The starting design is a 125-residue nanobody directed at a putative pterin-4-alpha-carbinolamine dehydratase from Nocardiopsis flavescens, and it has no well-defined position on that target. All structures and changes in binding are computed rather than measured. Residues are numbered sequentially along each chain, not by an antibody scheme.

Target: MGETVKLTEEQIRDGLTRLDGWELDPEGPVLRRTLRLVGFPEAVSLVNTVAQAAEQAGHHPDIDIRYDTVHLALATHSEGAVTEKDMALAARIDELVPQG

Starting design: QVQLQESGGGTVQPGGSLKLSCSAAPEDYFKNLFFGWFRQAPGQEREFVAGINMGGDRTYYADSVKGRFTISRDNAMNAVYLQMNSVKAEDTAVYYCAAVRFMLLGNPGTNFEYWGQGTQVTVSS

This is the structural model for those sequences.
Amino acid sequence: MGETVKLTEEQIRDGLTRLDGWELDPEGPVLRRTLRLVGFPEAVSLVNTVAQAAEQAGHHPDIDIRYDTVHLALATHSEGAVTEKDMALAARIDELVPQG
Amino acid sequence: QVQLQESGGGTVQPGGSLKLSCSAAPEDYFKNLFFGWFRQAPGQEREFVAGINMGGDRTYYADSVKGRFTISRDNAMNAVYLQMNSVKAEDTAVYYCAAVRFMLLGNPGTNFEYWGQGTQVTVSS
């Protein structure tokens, strides 16, 4: 079974127990994480690092920068769902961002 | 892999001054890091002393050192400094340079990724 399999809510919630700071959106099948940096240059630097990881994975989050705050959203648009690709990239992003 | 090396430790009299330095290798990582100084006295937990963002325009200090210590960075020299003035016996500790790639808002003492070996500062009274 490939990484494009739609995950059930139970599978997503189980996966979330191994992630840090990610939530399942109550309005739809989207993983969200919000990160507040000490300043705008740091927020942009984070976005550049996430972008490189996404390119390497062949899978990309929606990224929204609000000043010093970065909002990340992960879903597999072609499936209309959260898949293992979303979970894997969320985990990779956790490795890039140290815990506060 | 970032490696940090402190220097400049030694013995100083109360009320005196001392300047610590920290270098990072590989040098191409230096300008994108948030740096901090920490210290640990024997039998004590390691405590945050000062921090500086990647641009050098924002600095952070523990209350116990505010007004006496100054953190700075020189991105051209790939060095971070801690200028210690008006030192007290309580400042005696091993001082560690530390760095992190992305400093989140909150407690700056809890998420540093890279640590130096430390340099001893002794304030003799």
């Amino acid at each position: 079974m490939g990484e494009t399999v739609k995950l059930t809510e139970e599978q997503i919630r189980d996966g979330l127990t191994r992630l840090d700071g990610w939530e399942l959106d109550p309005e739809g099948p989207v993983l969200r994480r919000t990160l507040r940096l000490v300043g705008f240059p740091e927020a942009v630097s984070l976005v550049n690092t996430v972008a490189q990881a996404a390119e390497q994975a062949g899978h990309h989050p929606d990224i929204d920068i609000r000043y010093d705050t970065v909002h990340l959203a992960l879903a597999t648009h072609s499936e209309g769902a959260v898949t293992e690709k979303d979970m894997a990239l969320a985990a990779r992003i956790d490795e890039l961002v140290p815990q506060g | 892999q970032v490696q940090l090396q402190e220097s400049g430790g030694g013995t100083v009299q109360p009320g005196g001054s001392l300047k610590l330095s920290c270098s990072a290798a590989p040098e191409d990582y230096f300008k994108n890091l948030f740096f901090g100084w920490f210290r640990q006295a024997p039998g004590q937990e390691r405590e945050f002393v000062a921090g500086i963002n990647m641009g050098g325009d924002r600095t952070y200090y523990a209350d116990s050192v505010k007004g006496r210590f100054t953190i700075s960075r020189d991105n051209a020299m790939n060095a971070v400094y801690l200028q210690m003035n008006s030192v007290k016996a309580e400042d005696t500790a091993v001082y560690y340079c530390a760095a992190v790639r992305f400093m989140l808002l909150g407690n700056p003492g809890t998420n540093f990724e890279y640590w130096g070996q430390g340099t001893q500062v002794t304030v003799s009274s």

Each variant is compared with the reference, the best design up to that point. Mutations are always in the binder.

Due to the mutations asparagine 53 to threonine in CDR2, and asparagine 107 to glutamine and proline 108 to isoleucine in CDR3, the predicted interaction is greatly reinforced. The binder now has a defined pose, with Thr53 packed against the target's loop residue Val38, Ile108 grazing it and Gln107 just reaching target Gly100. Threonine's methyl group plausibly suits the nonpolar valine, although no mutation is isolated. This variant becomes the reference.

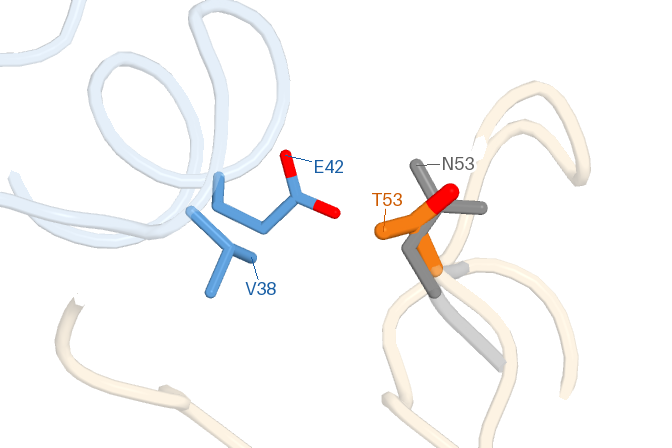
Asparagine 53 to threonine beside target Val38 and Glu42, with the old side chain gray, the new one orange and target residues blue. Throughout, dashed lines are the polar contacts of just the one model drawn; the discussion ignores those that don't recur across predictions.

Against the target, the variant with phenylalanine 34 to tyrosine in CDR1 and glutamine 107 to leucine is predicted to perform far worse. Phe34 rests on target Val38 in the reference, whereas the variant has no reliable pose. An added hydroxyl may fit poorly against valine, and both mutations are dropped.

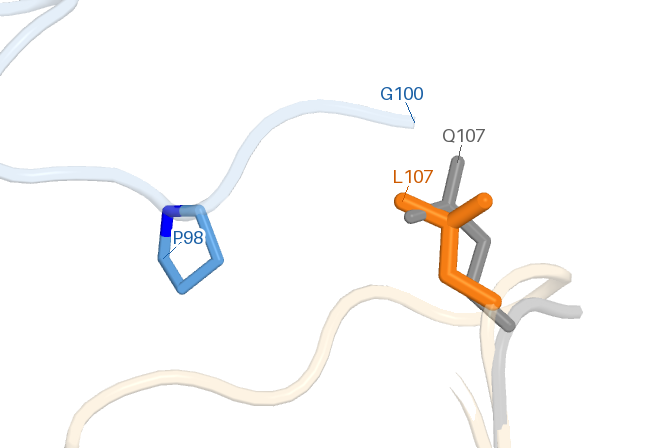
Glutamine 107 to leucine, with target Pro98 and Gly100.

After methionine 54 to asparagine and tyrosine 60 to isoleucine in CDR2, with phenylalanine 102 to tyrosine in CDR3, the predicted affinity is much lower, and the pose becomes uncertain. In the reference, Met54 lies against Pro41, Glu42 and Ser45 of a target helix, and Phe102 covers Ser45, Leu46 and Thr49. Making both side chains more polar may disfavor this packing.

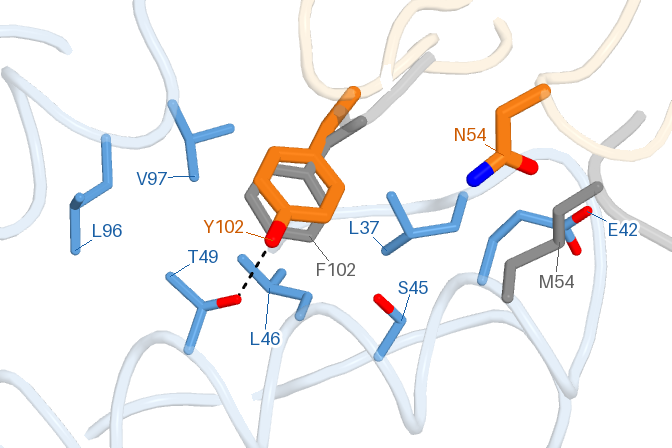
Phenylalanine 102 to tyrosine and methionine 54 to asparagine, with target Glu42, Ser45, Leu46 and Thr49.

The interaction made by the variant with tyrosine 60 to threonine and, in CDR3, leucine 105 to arginine is predicted to lose much of its strength. Position 60 gives up a slight contact with target Val38. Arg105 keeps leucine's packing and backbone hydrogen bond with target Arg36, a strand residue, and adds a salt bridge to target Asp68. It also brings positive charge close to Arg36, which may offset that gain.

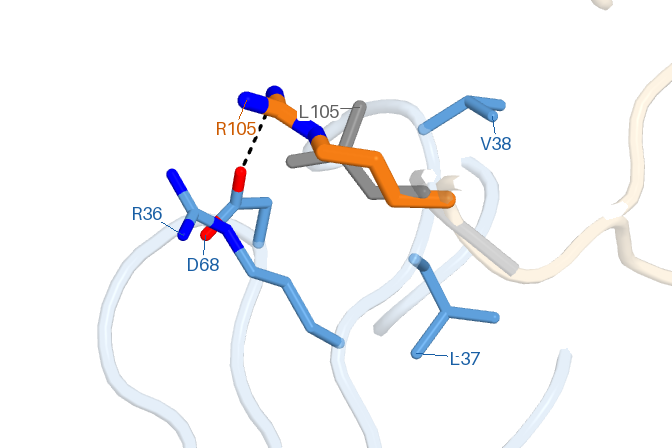
Leucine 105 to arginine, with target Arg36, Val38 and Asp68.

With methionine 54 to leucine, leucine 104 to aspartate and leucine 105 to methionine, the binder is predicted to hold the target far less firmly. No clear pose remains. The reference's Leu104, in CDR3, packs against target Leu35 and Val97, where a carboxylate would probably be costly to bury.

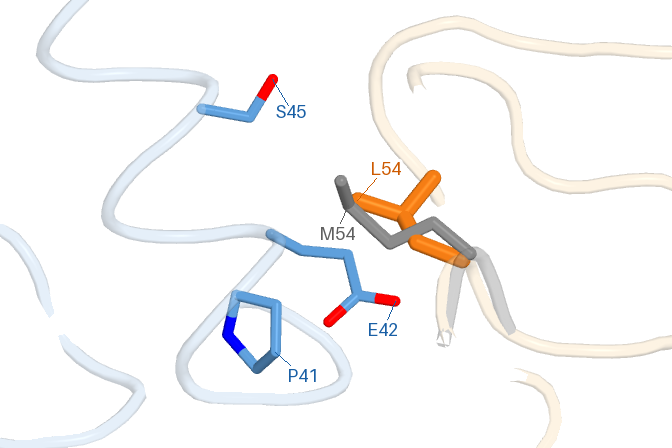
Methionine 54 to leucine, overlaid on the reference pose, with target Pro41, Glu42 and Ser45.

Due to tyrosine 60 to aspartate, phenylalanine 102 to isoleucine and asparagine 111 to leucine, the predicted interaction is severely undermined, and the binder cannot be placed reliably. Tyr60 and the CDR3 residue Asn111 make only marginal contacts in the reference, so the loss of the Phe102 ring from the target helix is a plausible cause.

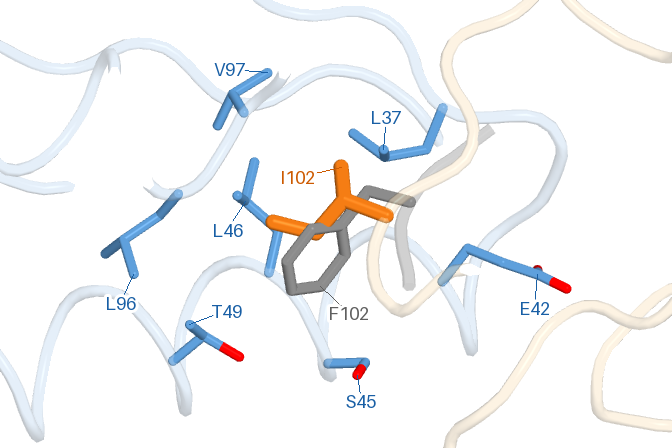
Phenylalanine 102 to isoleucine, with target Ser45, Leu46 and Thr49.

The variant with tyrosine 29 to leucine and asparagine 32 to aspartate in CDR1, plus arginine 58 to lysine in CDR2, is predicted to perform better and becomes the reference. Lys58 keeps arginine's hydrogen bond to the target's Val38 backbone but loses the one to target Tyr67. Neither new CDR1 residue makes a lasting contact. Elsewhere, Gln107 gains a hydrogen bond to the target's Gln99 backbone, although the mutated residues' own contacts do not explain the improvement.

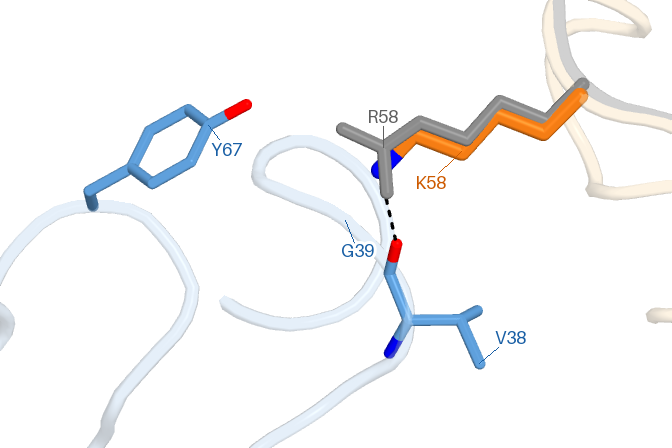
Arginine 58 to lysine, with target Val38, Gly39 and Tyr67.

After phenylalanine 102 to leucine, leucine 104 to serine and isoleucine 108 to leucine, the predicted affinity is much lower, with no settled pose. Phe102 and Leu104 both pack on target Val97 in the current reference, and shrinking them probably leaves this nonpolar patch poorly covered.

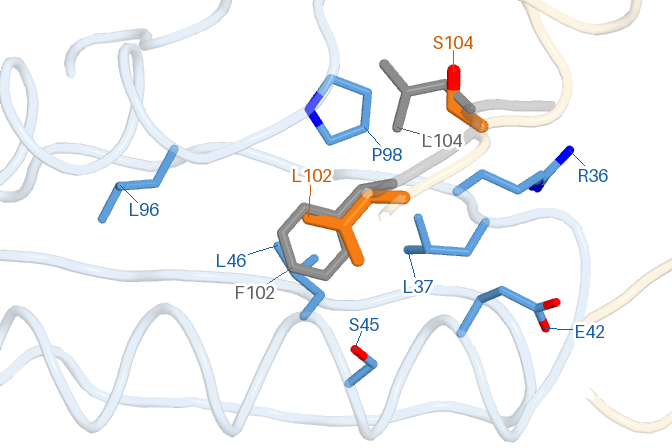
Phenylalanine 102 to leucine and leucine 104 to serine, with target Leu37, Ser45, Leu46 and Pro98.

The interaction made by the variant with threonine 53 to lysine, phenylalanine 102 to isoleucine and leucine 104 to tyrosine is predicted to weaken sharply. The pose is again undefined. Lysine puts a charge where threonine meets target Val38, and tyrosine may be too bulky for the space by target Leu35 and Val97.

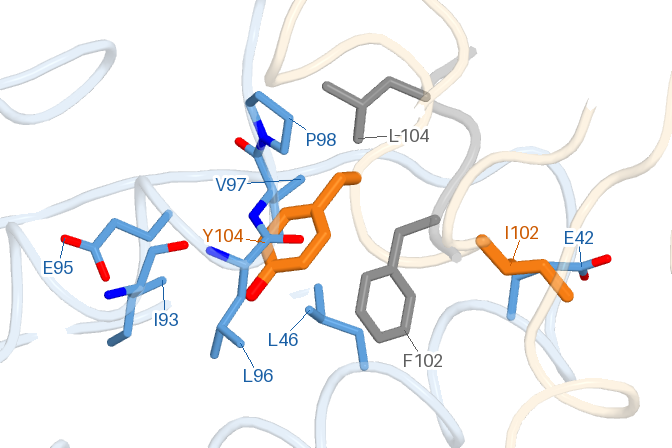
Phenylalanine 102 to isoleucine and leucine 104 to tyrosine, overlaid on the reference pose, with target Leu46, Leu96 and Val97.

With phenylalanine 34 to methionine, methionine 54 to histidine and lysine 58 to histidine, the binder is predicted to hold the target much less firmly. Met34 still packs on target Val38 and adds Glu42, while His54 keeps the backbone hydrogen bond to target Glu42 but loses Ser45. His58 no longer bonds to the target's Val38 backbone, perhaps because it is too short. The Thr53 packing and Gln107 hydrogen bond also disappear, and new contacts from binder Arg101 and Phe102 evidently do not compensate.

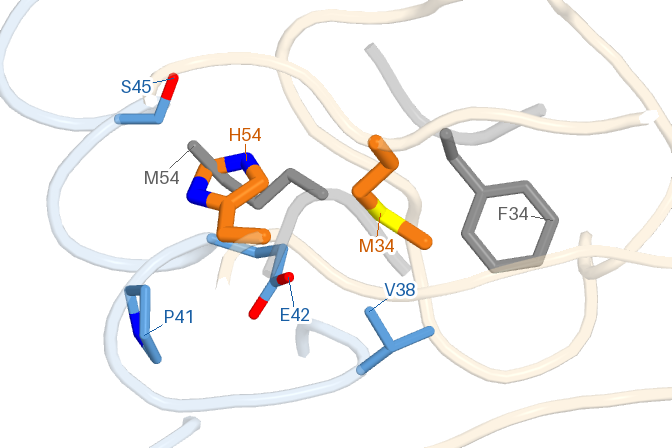
Methionine 54 to histidine and phenylalanine 34 to methionine, with target Val38, Pro41, Glu42 and Ser45.

Due to tyrosine 60 to tryptophan, leucine 104 to asparagine and asparagine 111 to serine, the predicted interaction is strongly undermined. Trp60 packs more closely on target Val38, but Asn104 only brushes its surroundings, and Ser111 loses the hydrogen bond that Asn111 makes to the target's Gln99 backbone in this reference. Several light contacts seem a poor substitute for leucine's close fit.

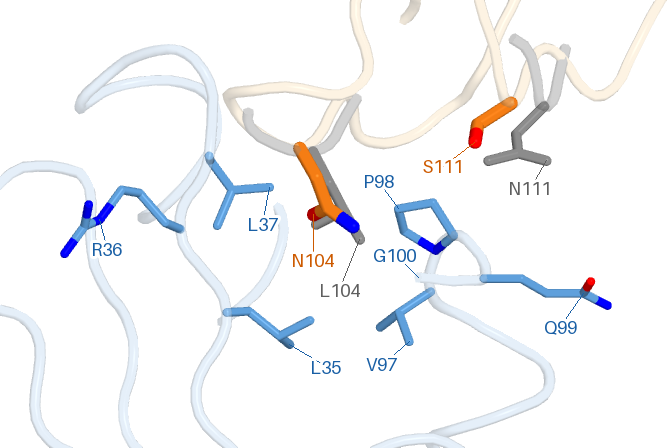
Leucine 104 to asparagine and asparagine 111 to serine, with target Leu35, Val97 and Gln99.

The variant with tyrosine 60 to lysine, leucine 105 to methionine and isoleucine 108 to tryptophan is predicted to perform far worse and has no dependable pose. The replaced residues all border target Arg36 or Val38. Added charge or bulk may disturb this edge, but the cause is unresolved.

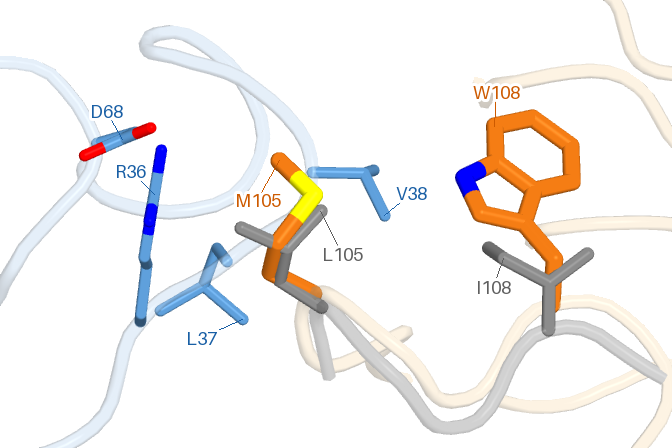
Leucine 105 to methionine and isoleucine 108 to tryptophan, with target Arg36 and Val38.

After threonine 53 to proline, with arginine 101 to glutamine and glutamate 113 to asparagine in CDR3, the predicted affinity is lower. Positions 101 and 113 touch the target only lightly before and after. Pro53 loosens the packing on target Val38, and the Lys58 and Gln107 hydrogen bonds are lost despite some new CDR3 packing, which suggests that proline may distort CDR2.

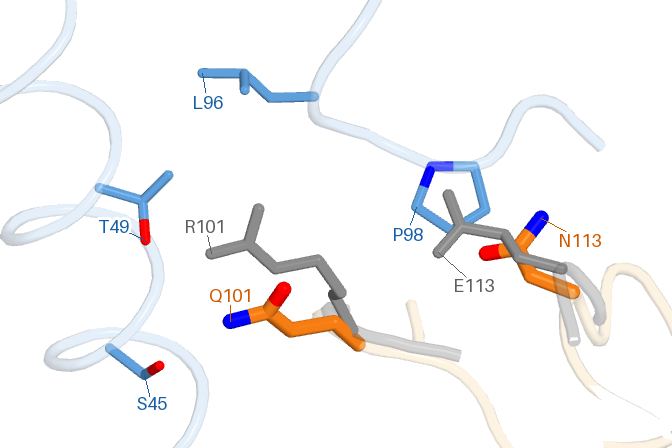
Arginine 101 to glutamine and glutamate 113 to asparagine, with target Ser45, Thr49, Leu96 and Pro98.

The interaction made by the variant with tyrosine 60 to glutamate, leucine 104 to glycine and isoleucine 108 to valine is predicted to be far weaker, and its pose is unresolved. Glycine leaves no side chain to meet target Leu35 and Val97 and may also make CDR3 more flexible.

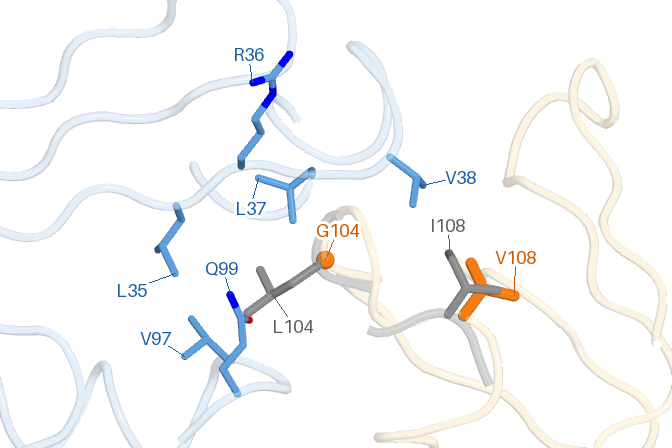
Leucine 104 to glycine and isoleucine 108 to valine, with target Leu35, Val38 and Val97.

With tyrosine 60 to alanine, leucine 104 to isoleucine and asparagine 111 to glycine, the binder is predicted to hold the target far less firmly. Ala60 loses touch with the target, and Ile104 only skims target Leu35 and no longer packs on Val97. Both hydrogen bonds to target Gln99 vanish. Because isoleucine is leucine's isomer, shape may matter here as well as hydrophobicity.

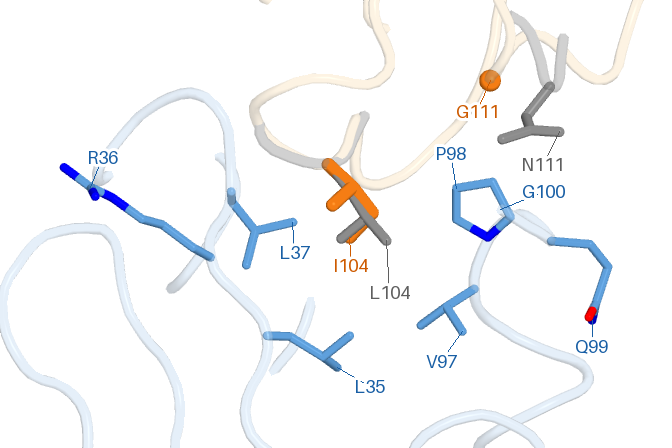
Leucine 104 to isoleucine and asparagine 111 to glycine, with target Leu35, Val97 and Gln99.

Due to lysine 58 to phenylalanine, arginine 101 to histidine and leucine 105 to phenylalanine, the predicted interaction is heavily undermined. Phe105 preserves the contacts with target Arg36, while His101 loses a slight contact with target Leu96. Phe58 has no side-chain donor for the target's Val38 backbone, a likely contributor alongside lost contacts with target Val97 and Gln99.

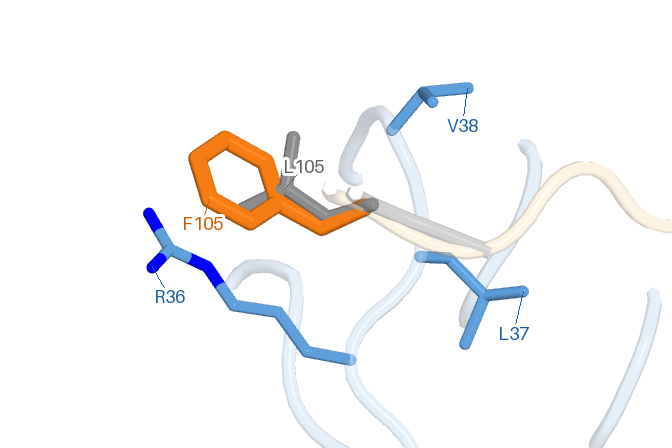
Leucine 105 to phenylalanine, with target Arg36, Leu37 and Val38.

The variant with phenylalanine 102 to isoleucine, methionine 103 to histidine and isoleucine 108 to valine is predicted to perform far worse. Ile102 retains target Leu46 and Thr49 but misses Ser45 and Val97. Met103 packs on target Val38 and pairs with it backbone to backbone, whereas His103 does neither. Backbone pairing thus appears to depend on side chains that seat the loop.

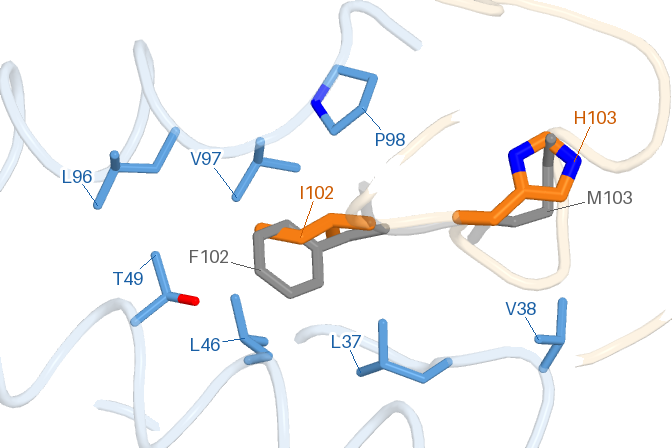
Phenylalanine 102 to isoleucine and methionine 103 to histidine, with target Val38, Leu46, Thr49 and Val97.

After aspartate 32 to asparagine, methionine 54 to leucine and asparagine 111 to alanine, the predicted affinity is lower. Asn32 just reaches target Ser45, and Ala111 cannot keep the hydrogen bond to target Gln99. Leu54 retains target Glu42 but loses Pro41 and Ser45, suggesting that methionine's longer, flexible chain follows the helix better.

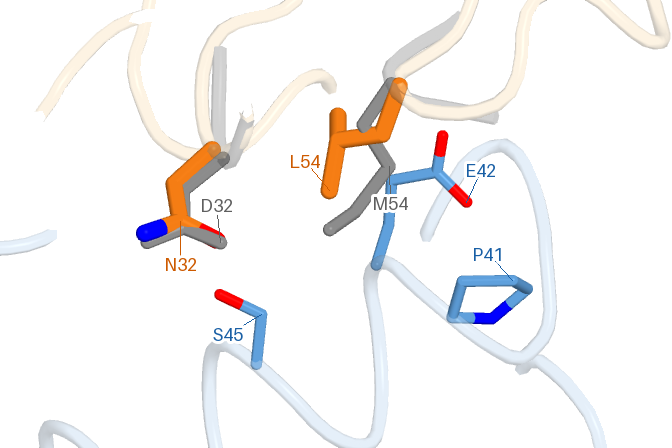
Methionine 54 to leucine and aspartate 32 to asparagine, with target Pro41, Glu42 and Ser45.

The interaction made by the variant with glycine 106 to aspartate and threonine 110 to arginine, both in CDR3, is predicted to gain strength, and both mutations are kept. Neither position contacts the target steadily before or after. Leu105 gains packing on target Val38, while Gln107 loses its hydrogen bond. An indirect effect on loop shape is possible, but the contacts do not establish it.

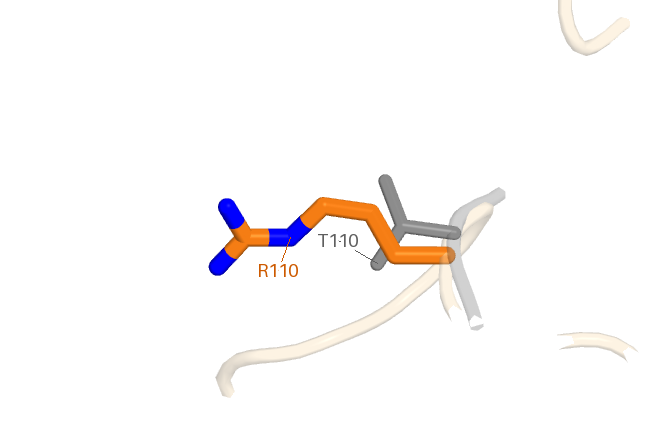
Threonine 110 to arginine, with no target residue close enough to be drawn.

This variant is the best overall, with a well-defined modelled interface and far stronger predicted binding than the start. It carries Leu29, Asp32, Thr53, Lys58, Asp106, Gln107, Ile108 and Arg110.

Final design: QVQLQESGGGTVQPGGSLKLSCSAAPEDLFKDLFFGWFRQAPGQEREFVAGITMGGDKTYYADSVKGRFTISRDNAMNAVYLQMNSVKAEDTAVYYCAAVRFMLLDQIGRNFEYWGQGTQVTVSS

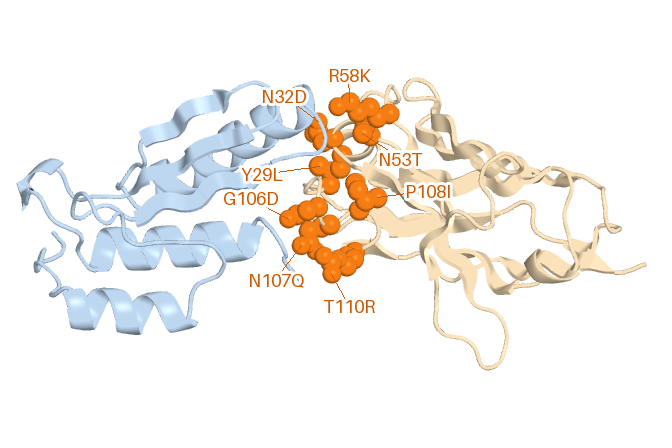
The final complex, with the target pale blue, the binder pale orange and side chains that differ from the start as orange spheres.

The predictions favor a binder that surrounds target Val38 with the largely nonpolar Phe34, Thr53, Met103 and Leu105, while the backbones of Met103 and Leu105 pair with target Val38 and Arg36. Position 58 is best served by a long hydrogen-bond donor, lysine or arginine, reaching the Val38 backbone. The target helix favors flexible Met54 over Pro41 and Glu42, and the Phe102 ring over Ser45, Leu46 and Thr49. The patch at target Leu35 and Val97 favors leucine at binder position 104.

The predictions disfavor polar or reshaped side chains at binder positions 54 and 102 to 104, and positive charge beside target Arg36. Every variant replacing Tyr60 also fares worse, despite that residue's slight contact. Because mutations always come in groups, these preferences remain inferences. The gains come from changes around Met54 and residues 102 to 105 that leave these core side chains intact.